Side-chain changes in a nanobody against a Lichtheimia thioesterase domain-containing protein

Target sequence: MNHNTGNIPFFANSQGSMNPSCGIVGMQILPDVAIKYPQLKDRIQRMNTYEQTHGPFWDGGILSNLTLIDAMPNKVVWEFRIEKRHCNHMGKMHGGCMVTVLDIASSFALLTYTGRSHWKSLGVSTDINANYMRGMNAGQTARFECRVQRCGKNMANLYTEVLDEGGRVCYAGSHTKFSTDPKL

Starting nanobody sequence: EVQLQASGGGFVQPGGSLRLSCAASGATSSNYIMGWFRQAPGKEREFVSAIYVSAFSRHYYADSVKGRFTISRDNSKNTVYLQMNSLRAEDTATYYCAWRRISVTSTDFQYWGQGTQVTVSS

The two are predicted to dock like this:
């Protein structure tokens, strides 16, 4: 009956009357990506639930504009909708906002890593380096293409390019993470 | 609230073409999914096609329509189109436009149009 990207229908034939949600919105994920990589959906749900029950946290208003739109081995792709509240007084996305998005968005690439090391958590950041090549404005949508360069037992190196709607690279950054998994 | 107006249905010979339109009004979200479902008499409603409406669009098709149907959007309007080519008798159905917000917790389409009839007969 329902045919999409596999055996599990993600555009179900349902006719529910849904009440509008109360506006508590976190990170989102496209249905086909959530089916293909359920660990990405599960992590997003846990983080969203934690924000809803124990927040607000400092980055909640930033992360609520992230949608995971694609995933493949060693790579995730997010889009980030830039609003005025994310911008500096010159109308450009604040550099700190860009780094905040890069921090979380790139960390999710670890959940698509295909090598031998398997982290249970996303770890903690030890280094982030960012290059700001072109500013982006409110109303634009940025595409964060995040990949795993390497992932060992204790350390992971991630790389992100951030593109505008025309495909120009506007920002880029490297991100080094350290595993906080218990030694077992 | 989102209101959907579907149009473009009609009678067509096998092998013919039709173009369905779905205009959305009242939508304030910058990204969402719009789609087409169909229901033939005596059958359950089934997925046909969907589009993720965002700066970085993504298109979805049921296997039965891949290569024959194309979903698209008008960038200047909240309107989605379904170009249906090489129509067959089994494509005869009422076609429903649907809209949903992106959600981690739900796969349901929240708003539905009234439908438009497509009849493929010689």
């Amino acid at each position: 009956m329902n045919h999409n990207t596999g055996n599990i229908p993600f555009f179900a034939n349902s006719q529910g009357s849904m009440n509008p949600s109360c506006g508590i919105v976190g990170m989102q994920i496209l249905p086909d990506v959530a089916i293909k990589y359920p660990q990405l959906k599960d992590r997003i749900q846990r983080m969203n639930t934690y924000e809803q029950t124990h927040g607000p946290f400092w980055d909640g208003g930033i992360l609520s504009n992230l949608t995971l739109i694609d995933a493949m081995p060693n790579k995730v792709v997010w889009e980030f909708r830039i609003e005025k509240r994310h911008c500096n007084h010159m109308g450009k996305m604040h550099g700190g906002c860009m780094v905040t998005v890069l921090d979380i968005a790139s960390s999710f690439a670890l959940l698509t890593y295909t090598g031998r090391s398997h982290w249970k958590s996303l770890g903690v950041s030890t280094d982030i380096n960012a290059n700001y090549m072109r500013g982006m404005n409110a109303g634009q949508t940025a595409r964060f293409e995040c990949r795993v360069q390497r992932c060992g037992k204790n350390m992971a190196n991630l790389y992100t390019e951030v593109l505008d709607e025309g495909g120009r690279v506007c920002y880029a950054g490297s991100h080094t993470k350290f595993s906080t998994d218990p030694k077992l | 609230e989102v209101q959907l107006q579907a149009s473009g249905g009609g009678f067509v010979q096998p092998g013919g073409s039709l173009r369905l339109s779905c205009a959305a009004s009242g939508a304030t979200s910058s990204n969402y999914i719009m789609g087409w479902f169909r229901q033939a008499p005596g059958k359950e409603r089934e997925f046909v096609s969907a589009i993720y409406v965002s700066a970085f669009s993504r298109h979805y098709y049921a296997d039965s329509v891949k290569g024959r149907f194309t979903i698209s959007r008008d960038n200047s309007k909240n309107t989605v189109y379904l170009q249906m080519n090489s129509l067959r008798a089994e494509d005869t159905a009422t076609y429903y436009c649907a809209w949903r917000r992106i959600s981690v917790t739900s796969t349901d389409f929240q708003y539905w149009g009234q439908g438009t009839q497509v009849t493929v007969s010689s």

The site on this Lichtheimia protein includes a loop bearing Phe11, a stretch from Gln28 to Asp32, and strands carrying Ile69, Asp70 and Glu79. The nanobody meets it with its three binding loops (CDR1, CDR2 and CDR3) and part of its framework. Numbering is sequential along each chain, with no antibody scheme applied.

Every structure and binding outcome here is computed, not measured. Each candidate changes nanobody residues in the baseline, the best design so far, and is compared with it.

What happens when arginine 58 changes to asparagine and arginine 100 to phenylalanine? Arg58, in CDR2, forms salt bridges with target Asp32 and Asp70 and hydrogen-bonds to the Ile69 backbone. Arg100, in CDR3, grazes target Phe10 and Pro31.

Prediction: The pair is computed to be unfavorable, and the baseline stays. The nanobody shifts, Phe100 rests against Pro31, and Asn58 keeps only the backbone bond. Losing a positive charge beside acidic residues is a plausible cost, though neither change is tested alone.

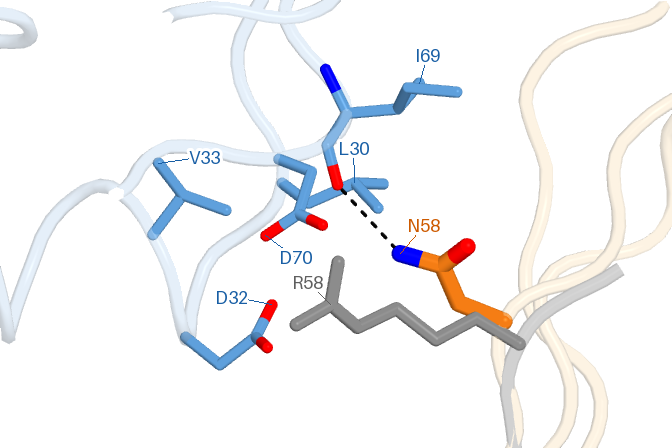
Arginine 58 to asparagine near target Asp32, Ile69 and Asp70, with the old side chain gray, the new one orange and target residues blue. Throughout, dashed lines are the polar contacts of just the one model drawn; the text counts only contacts that most of the models share.

How does changing arginine 100 to glutamine and threonine 105 to valine fare? In CDR3, Arg100 brushes target Phe10 and Pro31, and Thr105 brushes target Gln45.

Prediction: This candidate is computed to be favorable and becomes the baseline. Gln100 only skims Pro31, while Val105 lies against target Ile24. Valine swaps threonine's hydroxyl for a methyl group, which may suit that nonpolar neighbor, but either change could be responsible.

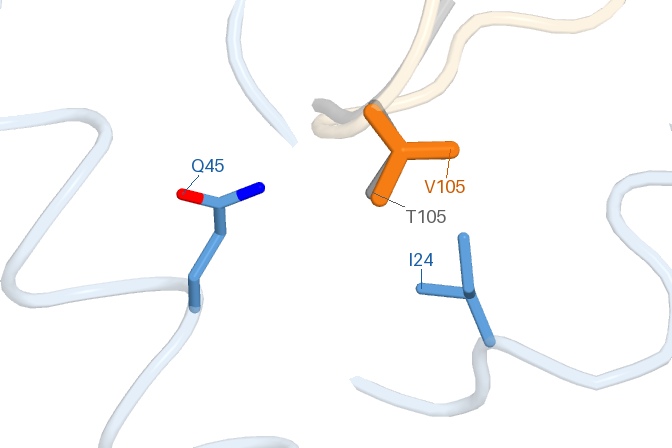
Threonine 105 to valine, with target Ile24 and Gln45.

What follows from serine 57 to methionine and serine 103 to lysine? Ser57, in CDR2, has no lasting hold on the target, and Ser103, in CDR3, lightly touches target Ile24 and Gln28.

Prediction: The result is computed to be strongly unfavorable, so neither change is kept. The nanobody cannot be placed reliably on the target. Longer side chains might crowd the interface or disturb the loops, but there are no dependable contacts to explain the result.

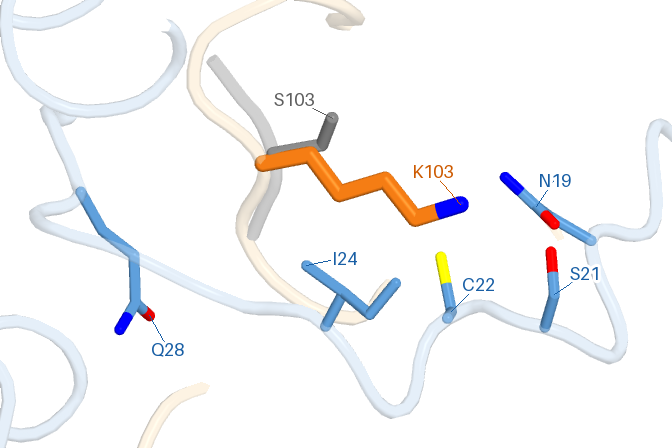
Serine 103 to lysine, with target Asn19, Ile24 and Gln28.

What about isoleucine 102 to leucine and valine 104 to asparagine, both in CDR3? Ile102 contacts target Gln28 and Leu30. Val104 hydrogen-bonds through its backbone to Gln28 and nestles among target Ile29, Lys41, Ile44 and Gln45.

Prediction: These changes are computed to be very unfavorable, and the baseline holds. Leu102 retains the same partners, but Asn104 loses the backbone bond and only brushes its surroundings. A polar amide in a largely nonpolar niche is the likelier culprit, although leucine may contribute.

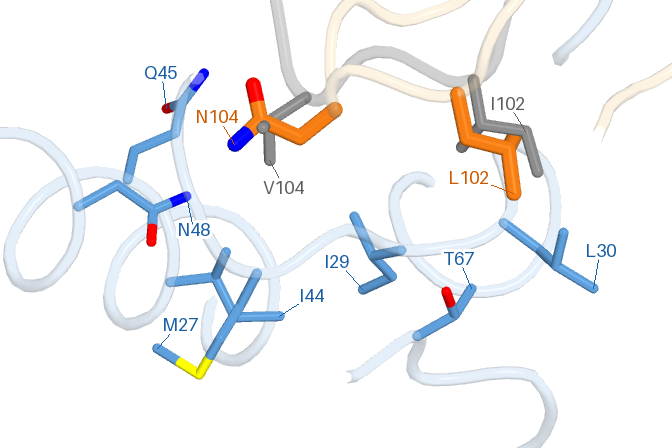
Valine 104 to asparagine and isoleucine 102 to leucine, with target Ile29, Leu30, Ile44 and Gln45.

What does arginine 58 to lysine do? Arg58 pairs with target Asp32 and Asp70 and bonds to the Ile69 backbone.

Prediction: Lysine is computed to be favorable and enters the baseline. It keeps the Asp32 salt bridge and the backbone bond, and adds contact with target Leu30. The Asp70 bridge is absent here but returns in later models. A slimmer side chain may fit better while still supplying the charge.

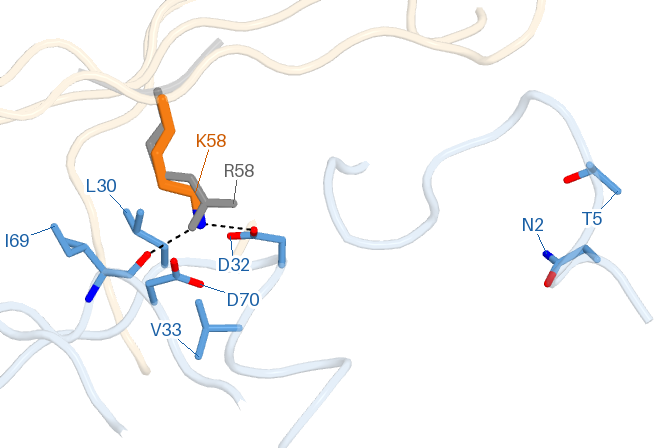
Arginine 58 to lysine, with target Leu30, Asp32, Ile69 and Asp70.

How do asparagine 31 to phenylalanine and serine 103 to glycine compare? Asn31, in CDR1, just reaches target Glu79, and the Ser103 backbone hydrogen-bonds to target Gln28.

Prediction: Together they are computed to be unfavorable and are dropped. Phe31 spreads over target Gln28, Ser64, Asn65, Thr67 and Arg81. Gly103 bonds to the target's Ile29 backbone, while nanobody Val104 loses its hold on Gln28. The ring may be covering polar groups it cannot satisfy, or glycine may loosen CDR3.

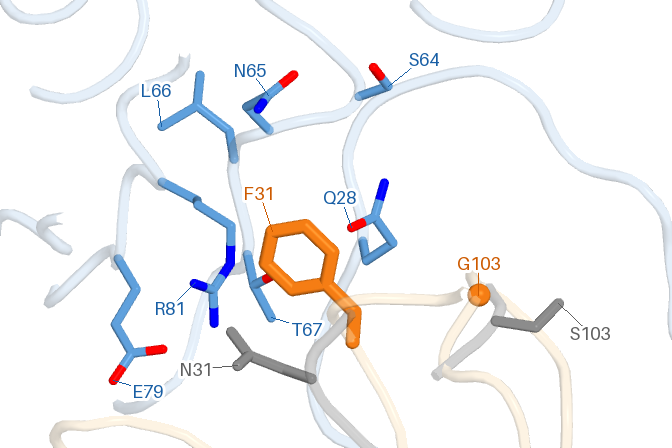
Asparagine 31 to phenylalanine and serine 103 to glycine, with target Gln28, Ser64, Thr67 and Arg81.

What is the effect of tyrosine 111 to histidine? Tyr111, at the end of CDR3, makes no consistent contact with the target.

Prediction: The change is computed to be neutral, and tyrosine stays. Histidine also remains clear of the target, which probably explains the indifference, although the backbone bond from nanobody Val104 to target Gln28 disappears.

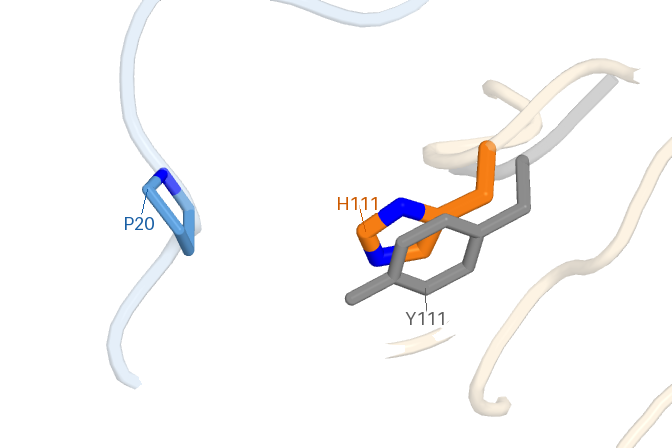
Tyrosine 111 to histidine, with target Pro20.

What comes of asparagine 31 to arginine and aspartate 108 to glycine? Asn31 grazes target Glu79, and Asp108, in CDR3, lies against target Gly16.

Prediction: The combination is computed to be favorable, and both changes join the baseline. Arg31 hydrogen-bonds to the backbones of target Gly26, Ser64 and Leu66, bonds to Thr67 and leans on Gln28. Gly108 skims the target's Phe11 loop, and nanobody Arg101 gains contact with target Ile24. Arginine's reach and hydrogen-bond donors seem suited to backbone carbonyls in a way phenylalanine is not, but removing the aspartate may also help.

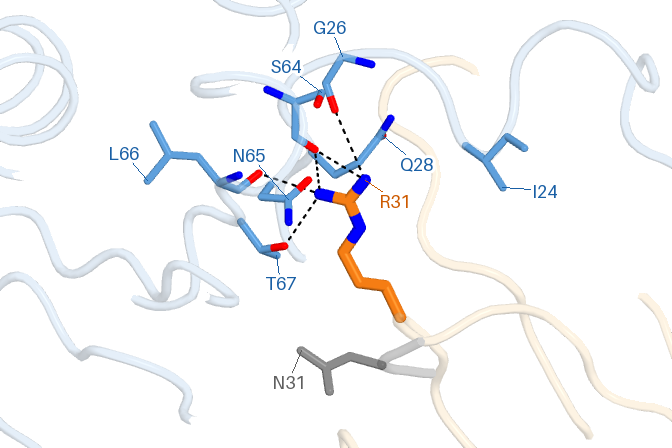
Asparagine 31 to arginine, with target Gly26, Ser64, Leu66 and Thr67.

How does CDR2 respond to tyrosine 52 to phenylalanine and phenylalanine 56 to histidine? Tyr52 contacts target Leu30 and Ile69 and hydrogen-bonds to Glu79. Phe56 covers target Thr141 to Arg143, Asp164 and Glu165.

Prediction: This version is computed to be unfavorable and is set aside. Phe52 keeps its neighbors but lacks the hydroxyl that bonded to Glu79. His56 bonds to Glu79 and the Asp164 backbone, yet leaves Thr141 and Ala142. The new polar contacts apparently do not repay the lost bond, the reduced coverage or both.

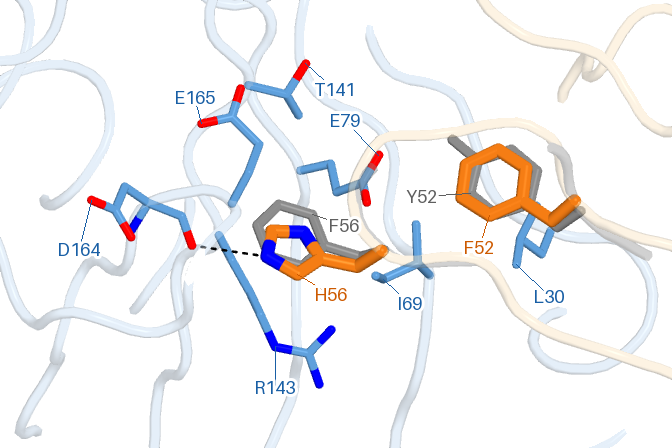
Phenylalanine 56 to histidine and tyrosine 52 to phenylalanine, with target Glu79, Thr141, Arg143 and Glu165.

What if serine 106 changes to isoleucine and glutamine 110 to methionine? Both CDR3 residues touch target Met18, Ser106 only faintly.

Prediction: The effect is computed to be about neutral, leaving the baseline as it is. Ile106 settles against Met18, Met110 meets target Gly16 and Ser17, and CDR3 gains backbone bonds to target Ser17 and Asn19. Losses at nanobody Arg31 and Phe56 may offset these gains.

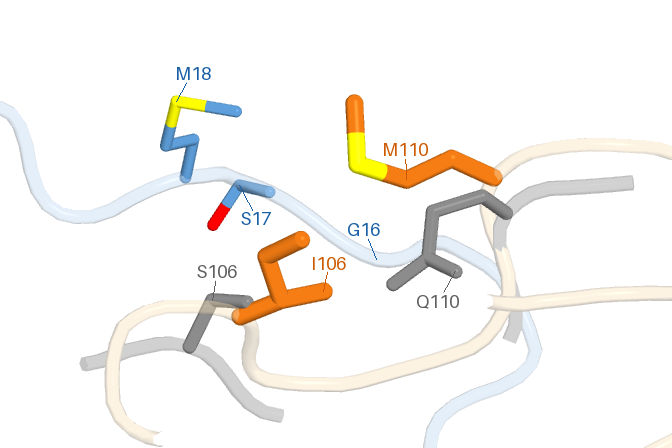
Glutamine 110 to methionine and serine 106 to isoleucine, with target Gly16, Ser17 and Met18.

How does alanine 55 to leucine turn out? Ala55, in CDR2, sits against target Glu165.

Prediction: Leucine is computed to be unfavorable, so alanine remains. Leu55 also reaches target Thr141, while framework Phe37 loses target Phe11. Nonpolar bulk beside a carboxylate may be costly, but the local contacts give no clear explanation.

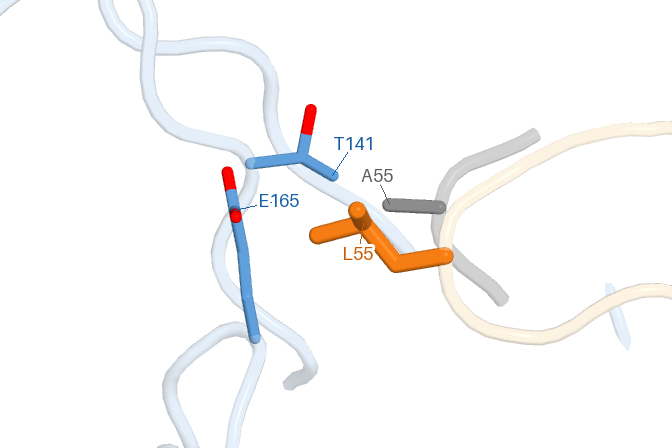
Alanine 55 to leucine, with target Thr141 and Glu165.

What results from serine 54 to leucine and valine 105 to lysine? Ser54, in CDR2, hydrogen-bonds to target Glu79, and Val105 now only brushes target Gln45.

Prediction: The outcome is computed to be unfavorable, and the baseline stands. Leu54 touches Glu79 but cannot bond to it, and Lys105 finds no regular partner. Nanobody Arg31 forms a salt bridge with Glu79 and gives up the target's Ser64 and Leu66 backbones. Losing the serine hydroxyl may drive this rearrangement, though lysine could share the cost.

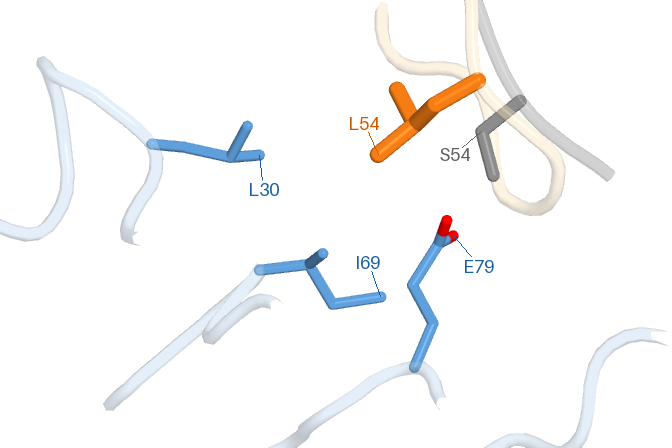
Serine 54 to leucine, with target Leu30, Ile69 and Glu79.

Where do serine 106 to histidine and threonine 107 to serine lead? These CDR3 residues lightly touch target Met18 and Ser14, respectively.

Prediction: The candidate is computed to be roughly neutral and is not adopted. His106 holds no contact, while the Ser107 backbone bonds to Ser14. This stretch seems to be a tolerant edge of the interface.

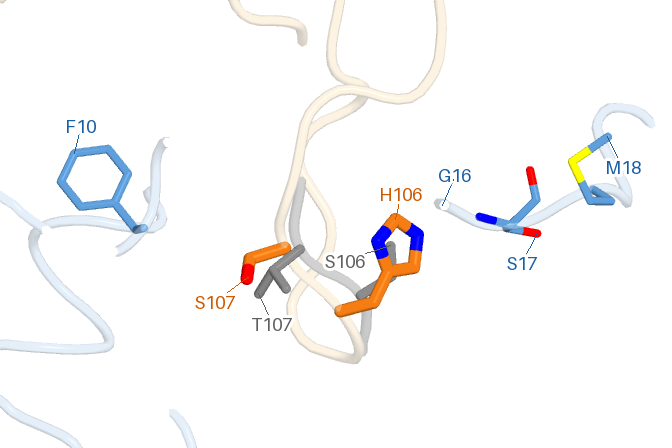
Serine 106 to histidine and threonine 107 to serine, with target Gly16, Ser17 and Met18.

What does phenylalanine 109 to tyrosine bring? Phe109, in CDR3, rests against target Phe11 and shares a backbone hydrogen bond with target Gly16.

Prediction: Tyrosine is computed to be essentially neutral, and phenylalanine stays. Tyr109 only grazes target Phe10, and framework Phe47 also loses Phe11. The contacts do not explain why these losses cost so little.

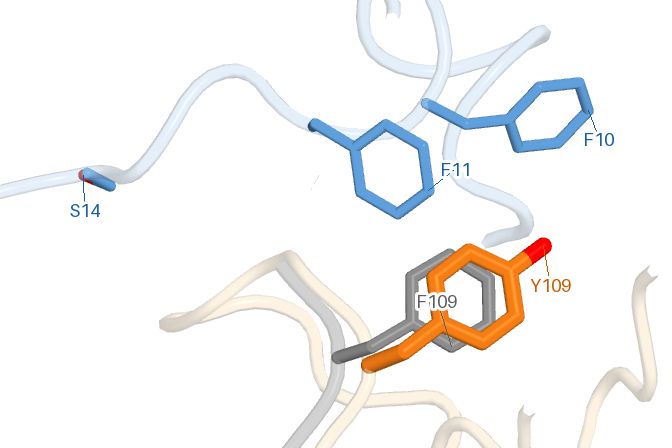
Phenylalanine 109 to tyrosine, with target Phe10, Phe11 and Ser14.

What happens with lysine 58 to leucine and phenylalanine 109 to leucine? Lys58 bridges target Asp32 and Asp70 and bonds to the Ile69 backbone. Phe109 engages target Phe11 and Gly16.

Prediction: The pair is computed to be strongly unfavorable and is discarded. Leu58 touches Ile69 but makes no polar bonds, and both Leu109 and framework Phe47 are off Phe11. Since Tyr109 loses similar contacts without a penalty, the missing charge at 58 is the likelier cause, though losing the ring at 109 may add to it.

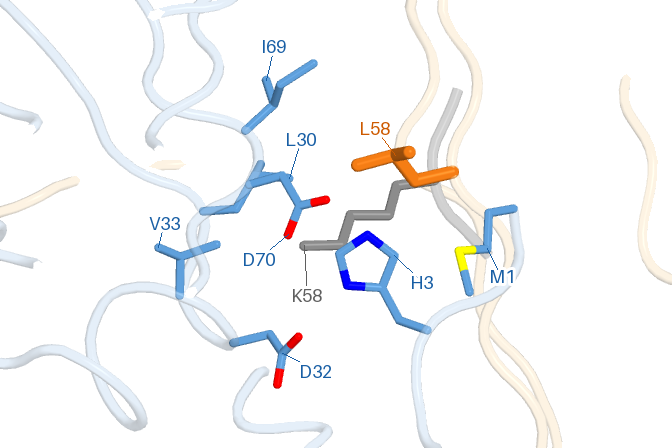
Lysine 58 to leucine, with target Asp32, Ile69 and Asp70.

The best design overall carries Arg31, Lys58, Gln100, Val105 and Gly108. It is computed to be far more favorable than the start, with a confidently modelled interface.

Final nanobody sequence: EVQLQASGGGFVQPGGSLRLSCAASGATSSRYIMGWFRQAPGKEREFVSAIYVSAFSKHYYADSVKGRFTISRDNSKNTVYLQMNSLRAEDTATYYCAWQRISVVSTGFQYWGQGTQVTVSS

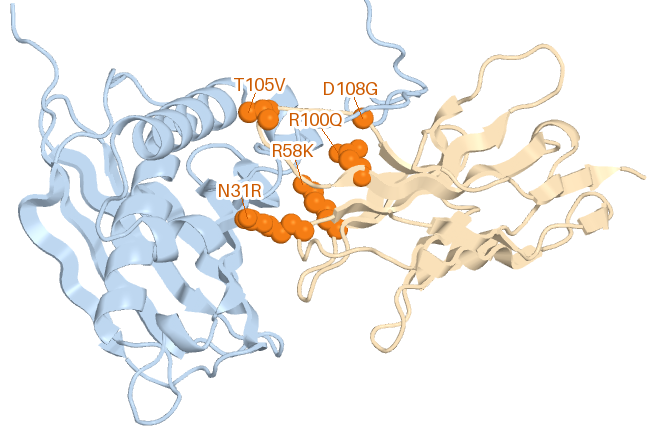
The whole final complex, with the target pale blue, the nanobody pale orange and side chains that differ from the start as orange spheres.

For this target, the predictions favor a positive charge at nanobody position 58, preferably lysine, facing target Asp32 and Asp70. They favor hydroxyl-bearing Tyr52 and Ser54 beside target Glu79, a small residue at 55 and a broad ring at 56. Nonpolar Ile102 and Val104 suit target Leu30, Ile29 and Ile44, while Arg31 supplies donors to the target's backbone. Much of this rests on paired changes, as does the support for Gln100, Val105 and Gly108.

In the final model, nanobody Ile33, Phe37, Phe47, Ala50, Tyr60 and Phe109 surround target Phe11, though only 109 is varied. Positions 106, 107, 110 and 111 appear tolerant. The predictions argue against an uncharged residue at 58, a polar one at 104, removing the hydroxyls near Glu79, and lengthening 57 and 103 together.